Side-chain edits in a minibinder against a Nocardia WXG100 protein

We start with a helical minibinder of 94 residues, which lies with its second and third helices against the helices of its target, a WXG100 family type VII secretion target from Nocardia. Every structure and every change in binding here is a computational prediction, not an observation.

The starting design is: MEEALKKVEKYLELFRESVEKLVEAIAAGNAKAVEKYHEKAGKYLNKALSVVLDYARENPDAADDISRLLLIVVEVGEEEVKKFEEALKKKAKE

The target is: MAHRYDLAAMERFVTDLDGHIRRLSGMHEAVGRSAADLRPHFVGDGGDGFSTAHADWQSDSGKRLDELRTLRTQVHTAHRNYAEAERLNREIFGFAG

In silico complex, binder last:
């Protein structure tokens, strides 16, 4: 019972992940726009250091977003596979059992 | 889940503290402090997110818990990014 797949919960989770990924992607883009707006206020070495720190964050943040997208895809694929197996079982063993 | 939640909350508190100092640095025009606290804020937010990702790998059946942890990161993240954006708009008007 504890190890049984709940297709509805998996569907909700994929939907939730899509929402979370969209919101995190929006934050990633907002920080990028804000960093671009801030850069002209700092000239010389201070501005160069900020640009480097932002680029490093942008790369690392992008990796985390990609990891979330991978998780979403894995769960979505699993959901489709279990849903197809359930459909096939109904076609083969539906009202016979 | 209790251990993952404690770690997430710890990193998010450090994130909030880093954003607070980042906002102060922006207002002061202190470029080195802006660099430092942008780096710290980014690091702590990503550490919080990494805790959720690690939890998900270790607990693939815990969909509701994973979503709840991620929602906490997202909500705190949006709140603090908004503070960053507001600080920049204020600075741009000077």
């Amino acid at each position: 019972m504890a190890h049984r797949y709940d297709l509805a919960a998996m569907e909700r989770f994929v939907t939730d992940l899509d929402g979370h990924i969209r919101r995190l992607s929006g934050m990633h883009e907002a920080v990028g726009r804000s960093a671009a707006d801030l850069r002209p206020h700092f000239v010389g070495d201070g501005g160069d250091g900020f640009s480097t720190a932002h680029a490093d964050w942008q790369s690392d943040s992008g990796k985390r977003l990609d990891e979330l997208r991978t998780l979403r895809t894995q769960v979505h694929t699993a959901h489709r596979n279990y849903a197809e197996a359930e459909r096939l079982n109904r076609e083969i063993f539906g009202f016979a059992g | 889940m209790e251990e993952a939640l404690k770690k997430v909350e710890k990193y998010l508190e450090l994130f909030r503290e880093s954003v607070e100092k980042l906002v102060e640095a922006i207002a002061a025009g202190n470029a080195k402090a802006v660099e430092k606290y942008h780096e710290k804020a980014g690091k702590y937010l990503n550490k919080a997110l990494s805790v959720v990702l690690d939890y998900a790998r270790e607990n693939p059946d815990a969909a509701d818990d994973i979503s709840r942890l991620l929602l906490i990161v997202v909500e705190v993240g949006e709140e603090e990014v908004k503070k960053f954006e507001e600080a920049l708009k204020k600075k741009a008007k000077e």

The binder's third helix runs along the target from F13, past H20 and M27, to L38. Its second helix follows another stretch of the target, from the loop residue F42, past F50 and H54, to E67 and L68. The first helix joins in through I26, which meets target L38. We make each edit on the current lead, meaning the best design so far, and at first that is the starting design.

1. Relative to the current lead, L71K does not appreciably alter the predicted association with the target. Binder L71, on the third helix, rests against target H20, and the lysine does the same. Lysine has a long hydrocarbon stem below its charge, which probably stands in for the leucine. We keep the starting design.

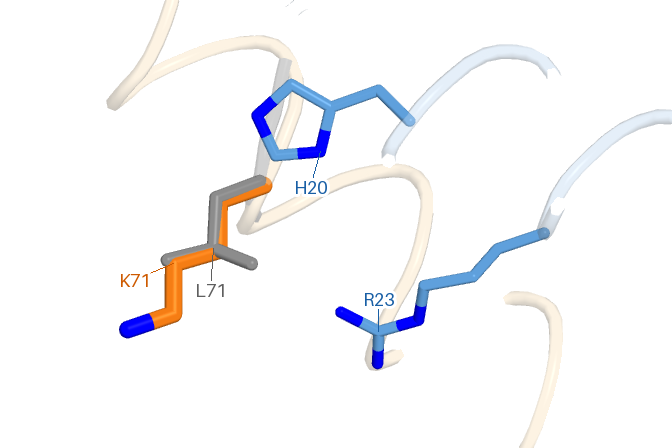
The L71K edit, with the old side chain in gray, the new one in orange, and target H20 and R23 in blue. Dashes in these pictures mark polar contacts in a single prediction; the text counts only contacts that most of the models share.

2. Introducing E78Y into the binder greatly decreases its predicted affinity. Binder E78, on the third helix, lies against target R23 and M27 and forms a salt bridge with the arginine. Tyrosine still touches both, but has no negative charge to offer. Elsewhere, binder R57 loses its salt bridge to target E67, and binder S67 its backbone hydrogen bond to target H20. An aromatic ring seems a poor exchange for these polar links, and the glutamate stays.

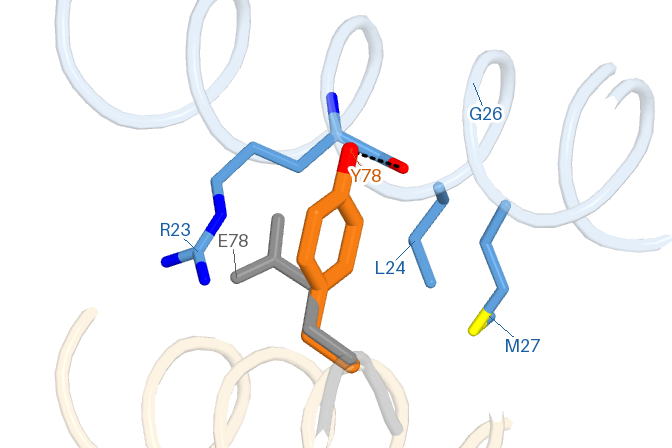
The E78Y edit beside target R23, L24 and M27.

3. In this model, L70Y appears to leave the binder no better or worse at binding the target. Binder L70, on the third helix, spans target H20 and L68. Tyrosine keeps both and reaches target L17 as well, while binder L53 loses touch with target L68. The gain and the loss may cancel, so a longer reach need not mean a better design. We leave the leucine in place.

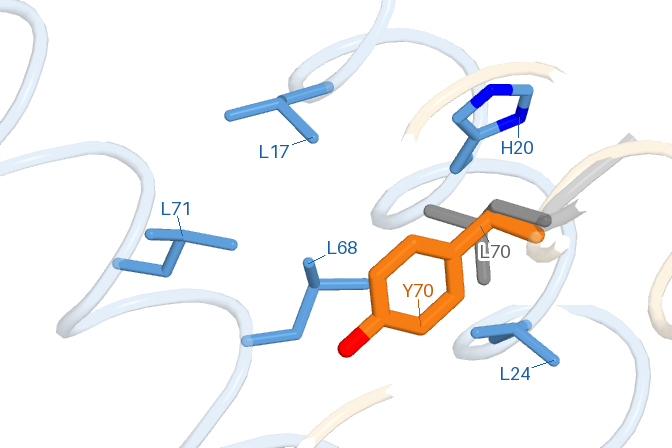
The L70Y edit among target L17, H20, L24 and L68.

4. The L53N variant is predicted to bind worse than the current lead. Binder L53, on the second helix, sits against target E67 and L68. Asparagine still meets L68 and makes a hydrogen bond to E67, but that glutamate loses its salt bridge with binder R57. The new bond probably does not repay the loss of both a charge pair and a hydrophobic side chain, and the edit is dropped.

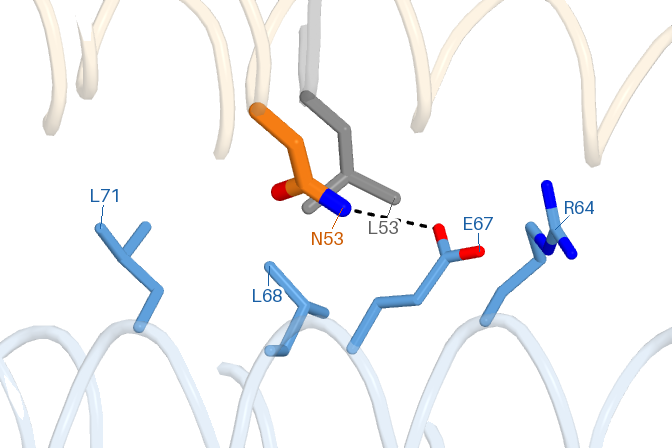
The L53N edit with target R64, E67 and L68.

5. Compared with the current lead, F84T weakens the modelled association. Binder F84, toward the end of the third helix, lays its ring across target V31 and S34. The much shorter threonine makes no lasting contact with the target, and binder A31 also parts from target G46. This position appears to need enough bulk to cross the gap between the helices, so we keep the phenylalanine.

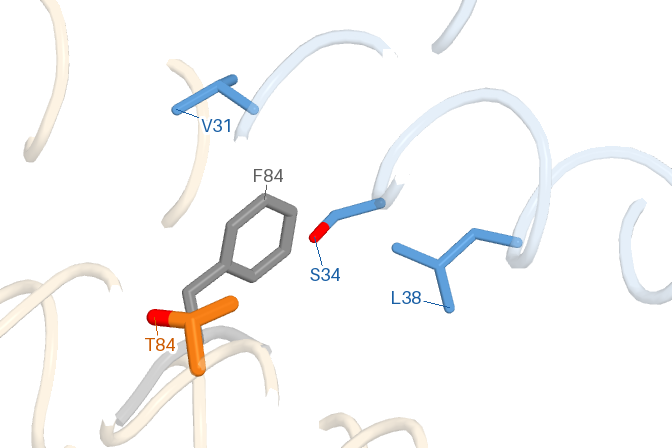
The F84T edit facing target V31, S34 and L38.

6. Putting L53Y into the binder decreases its computed affinity. Where leucine meets target E67 and L68, tyrosine meets target E67 and L71. Binder A56 also picks up target L71, but binder I26 leaves target L38, and the salt bridge from binder R57 to target E67 disappears again. A small polar residue and a large aromatic one have now both cost us that bridge. This suggests that leucine has the shape to fit here without disturbing its neighbour, and it stays.

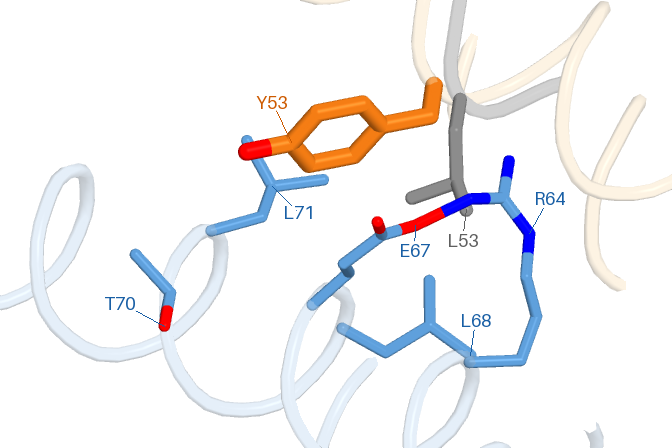
The L53Y edit with target E67, L68 and L71.

7. In the model, A63Y appears to make the binder better at binding the target. Binder A63, near the start of the third helix, reaches only target F13. Tyrosine keeps that contact and extends to target A9, M10 and V75, although binder I26 slips away from target L38. The likely explanation is that the ring covers a hydrophobic patch that alanine's methyl group leaves mostly bare. The A63Y variant becomes the current lead.

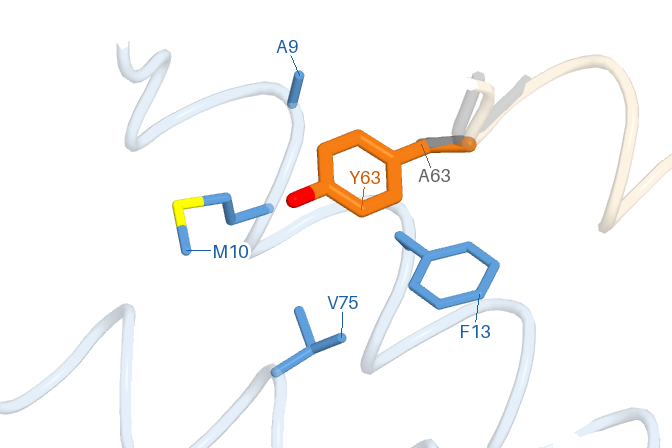
The A63Y edit among target A9, M10, F13 and V75.

8. Set against this new lead, the L70M variant is predicted to bind about equally well. Methionine touches target H20 and L68, just as leucine does. With leucine, tyrosine and methionine all giving similar results, binder position 70 seems to accept sizeable, largely nonpolar side chains of several shapes. The current lead is unchanged.

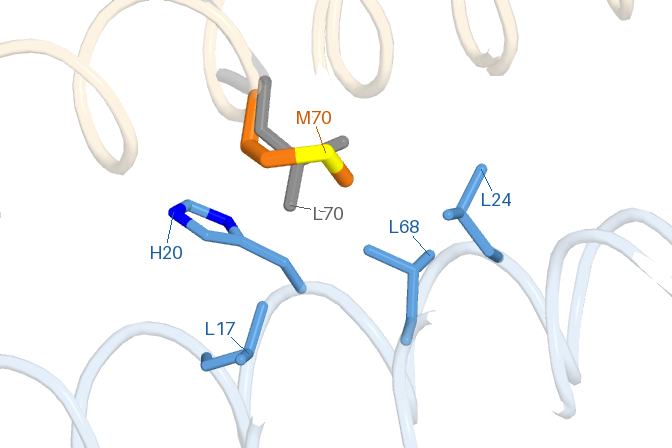
The L70M edit with target L17, H20, L24 and L68.

9. Relative to the current lead, N46S makes little difference to the predicted association. Binder N46, on the second helix, only grazes target W57, D60, S61 and R64. Serine forms hydrogen bonds with R64, including through the backbone. Such bonds compete with bonds to water, which may be why they bring no clear benefit here. We do not carry the edit forward.

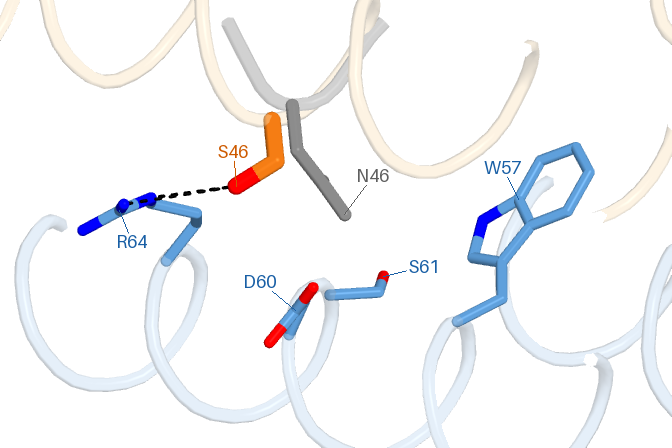
The N46S edit near target W57, D60, S61 and R64.

10. Introducing I66W lowers the binder's predicted affinity. Binder I66, on the third helix, leans on target F13, and tryptophan adds target L17 and L71. Meanwhile binder Y63 loses target A9, and binder S67 loses its backbone hydrogen bond to target H20. The large ring plausibly makes room for itself at its neighbours' expense, which is a reason to look beyond the edited residue. Isoleucine stays.

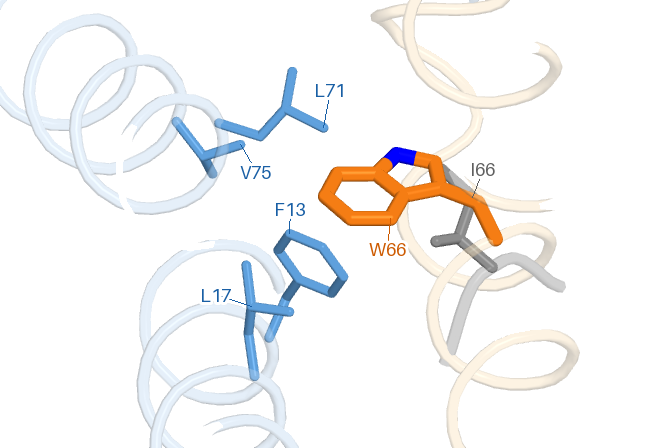
The I66W edit among target F13, L17, L71 and V75.

11. As modelled, S67E appears to leave binding neither better nor worse. Binder S67 touches target F13 and forms hydrogen bonds with target D16 and H20. Glutamate keeps the F13 contact and a hydrogen bond to H20, but now rests against D16, bringing negative charges close together. We might expect a penalty, and the contacts do not make clear why none shows. We continue with serine.

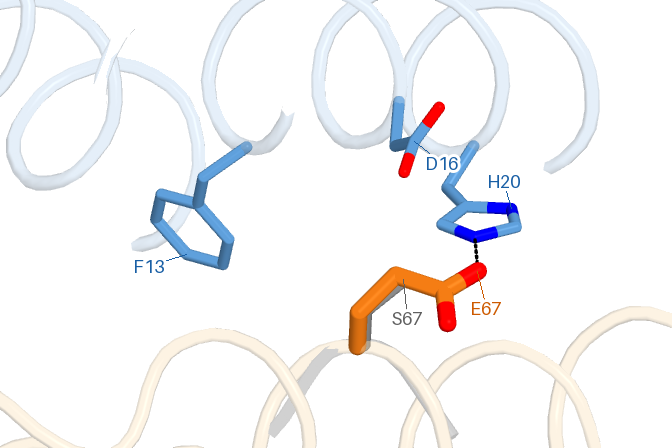
The S67E edit beside target F13, D16 and H20.

12. When the Y63I variant is compared with the current lead, its computed binding is worse. Isoleucine still meets target A9, M10 and F13, but falls short of V75. Binder S67 also loses its hydrogen bond to target D16 and its backbone hydrogen bond to target H20. Neither alanine nor isoleucine reaches V75, and both do worse than tyrosine, so reach probably matters here as well as hydrophobic character. We keep Y63.

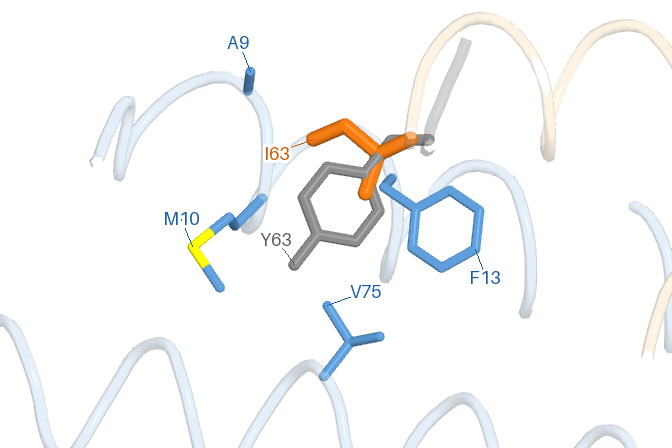
The Y63I edit with target A9, M10, F13 and V75.

13. Against the current lead, E75Q leaves the modelled association essentially as it is. Binder E75, on the third helix, only brushes target R23, and so does glutamine. Unlike binder E78, this glutamate has no salt bridge with the arginine to lose, which may explain why its charge matters so little. The edit is not kept.

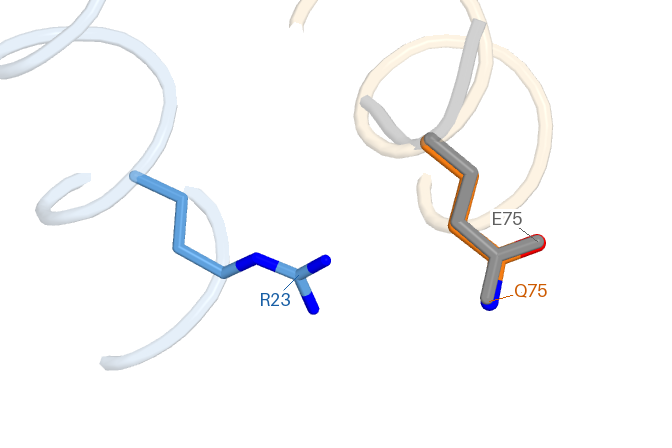
The E75Q edit near target R23.

14. Introducing H38Q leaves the binder's predicted affinity about the same. Binder H38, on the second helix, lies against target F50 and H54, with a hydrogen bond to the latter. Glutamine gives up that bond, but keeps both neighbours and adds target W57. It looks like an even trade, and the histidine remains.

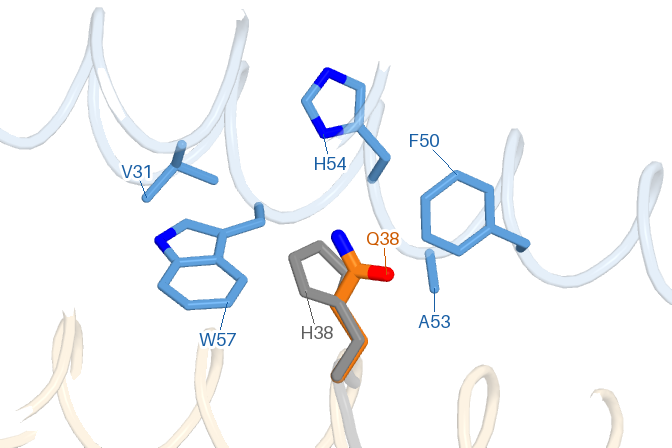
The H38Q edit among target F50, A53, H54 and W57.

15. In this model, E39R appears to leave the binder better at binding the target. Binder E39, on the second helix, hardly reaches target A53. Arginine settles against A53 and forms a salt bridge with target D56. Binder N46 also gains target D60, but we see that in variants that bring no improvement too. The likelier cause is the charge reversal, which gives an acidic target residue a positive partner. E39R joins A63Y in the current lead.

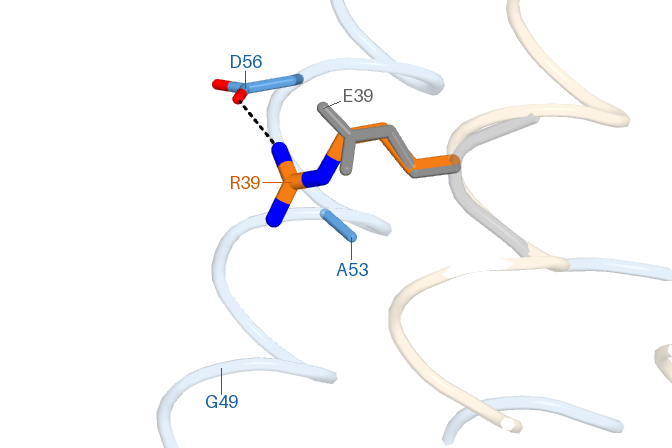
The E39R edit facing target G49, A53 and D56.

16. The L88V variant is predicted to bind better than the current lead. Binder L88, near the end of the third helix, touches target S34 and L38. Valine, although smaller, keeps both and adds target D37. Its compact shape may let this end of the helix sit more snugly, though the contacts alone do not establish that. We carry L88V forward.

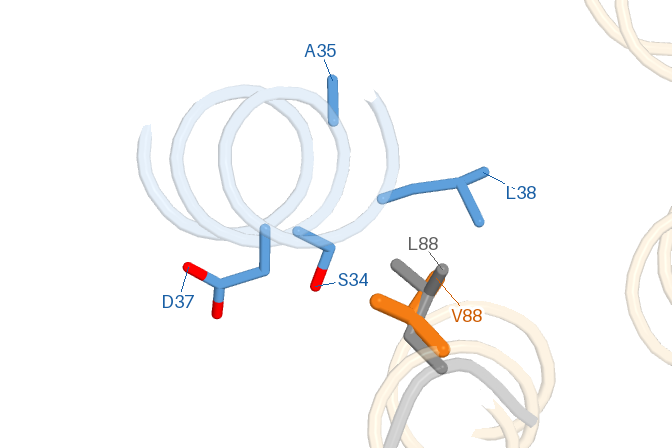
The L88V edit beside target S34, D37 and L38.

The best design overall therefore combines A63Y, E39R and L88V. It is predicted to bind far better than the starting design, and its interface is modelled with confidence.

Its sequence is: MEEALKKVEKYLELFRESVEKLVEAIAAGNAKAVEKYHRKAGKYLNKALSVVLDYARENPDAYDDISRLLLIVVEVGEEEVKKFEEAVKKKAKE

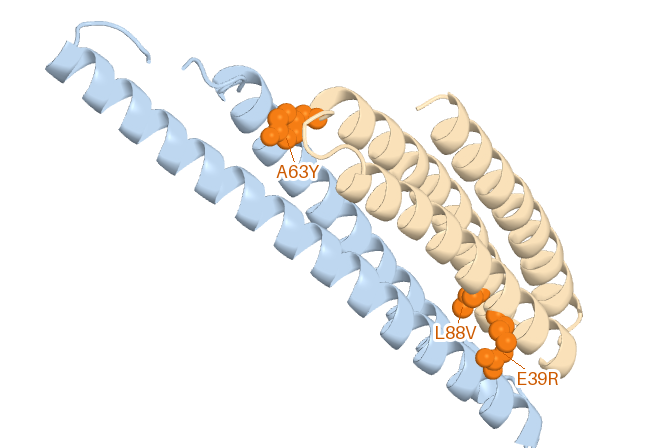
The whole final complex, with the target in pale blue, the binder in pale orange, and the side chains from E39R, A63Y and L88V as orange spheres.

So what does this target want from a binder? The predictions favor a long, mostly hydrophobic contact along the binder's second and third helices, with each side chain sized for its place. That means tyrosine at 63 for the patch around target F13 and V75, isoleucine at 66, leucine at 53, a bulky residue such as phenylalanine at 84, and a compact valine at 88. They also favor complementary charges: binder E78 for target R23, binder R39 for target D56, and probably binder R57 for target E67, although position 57 is never edited itself.

Binder positions 38, 46, 67, 70, 71 and 75 tolerate the replacements tried, with no clear predicted gain. The predictions argue against trading the salt bridge at 78 for a ring, shortening the side chains at 63 or 84, putting a small polar residue at 53, and placing large aromatics at 53 or 66, where new contacts come with losses elsewhere in the interface.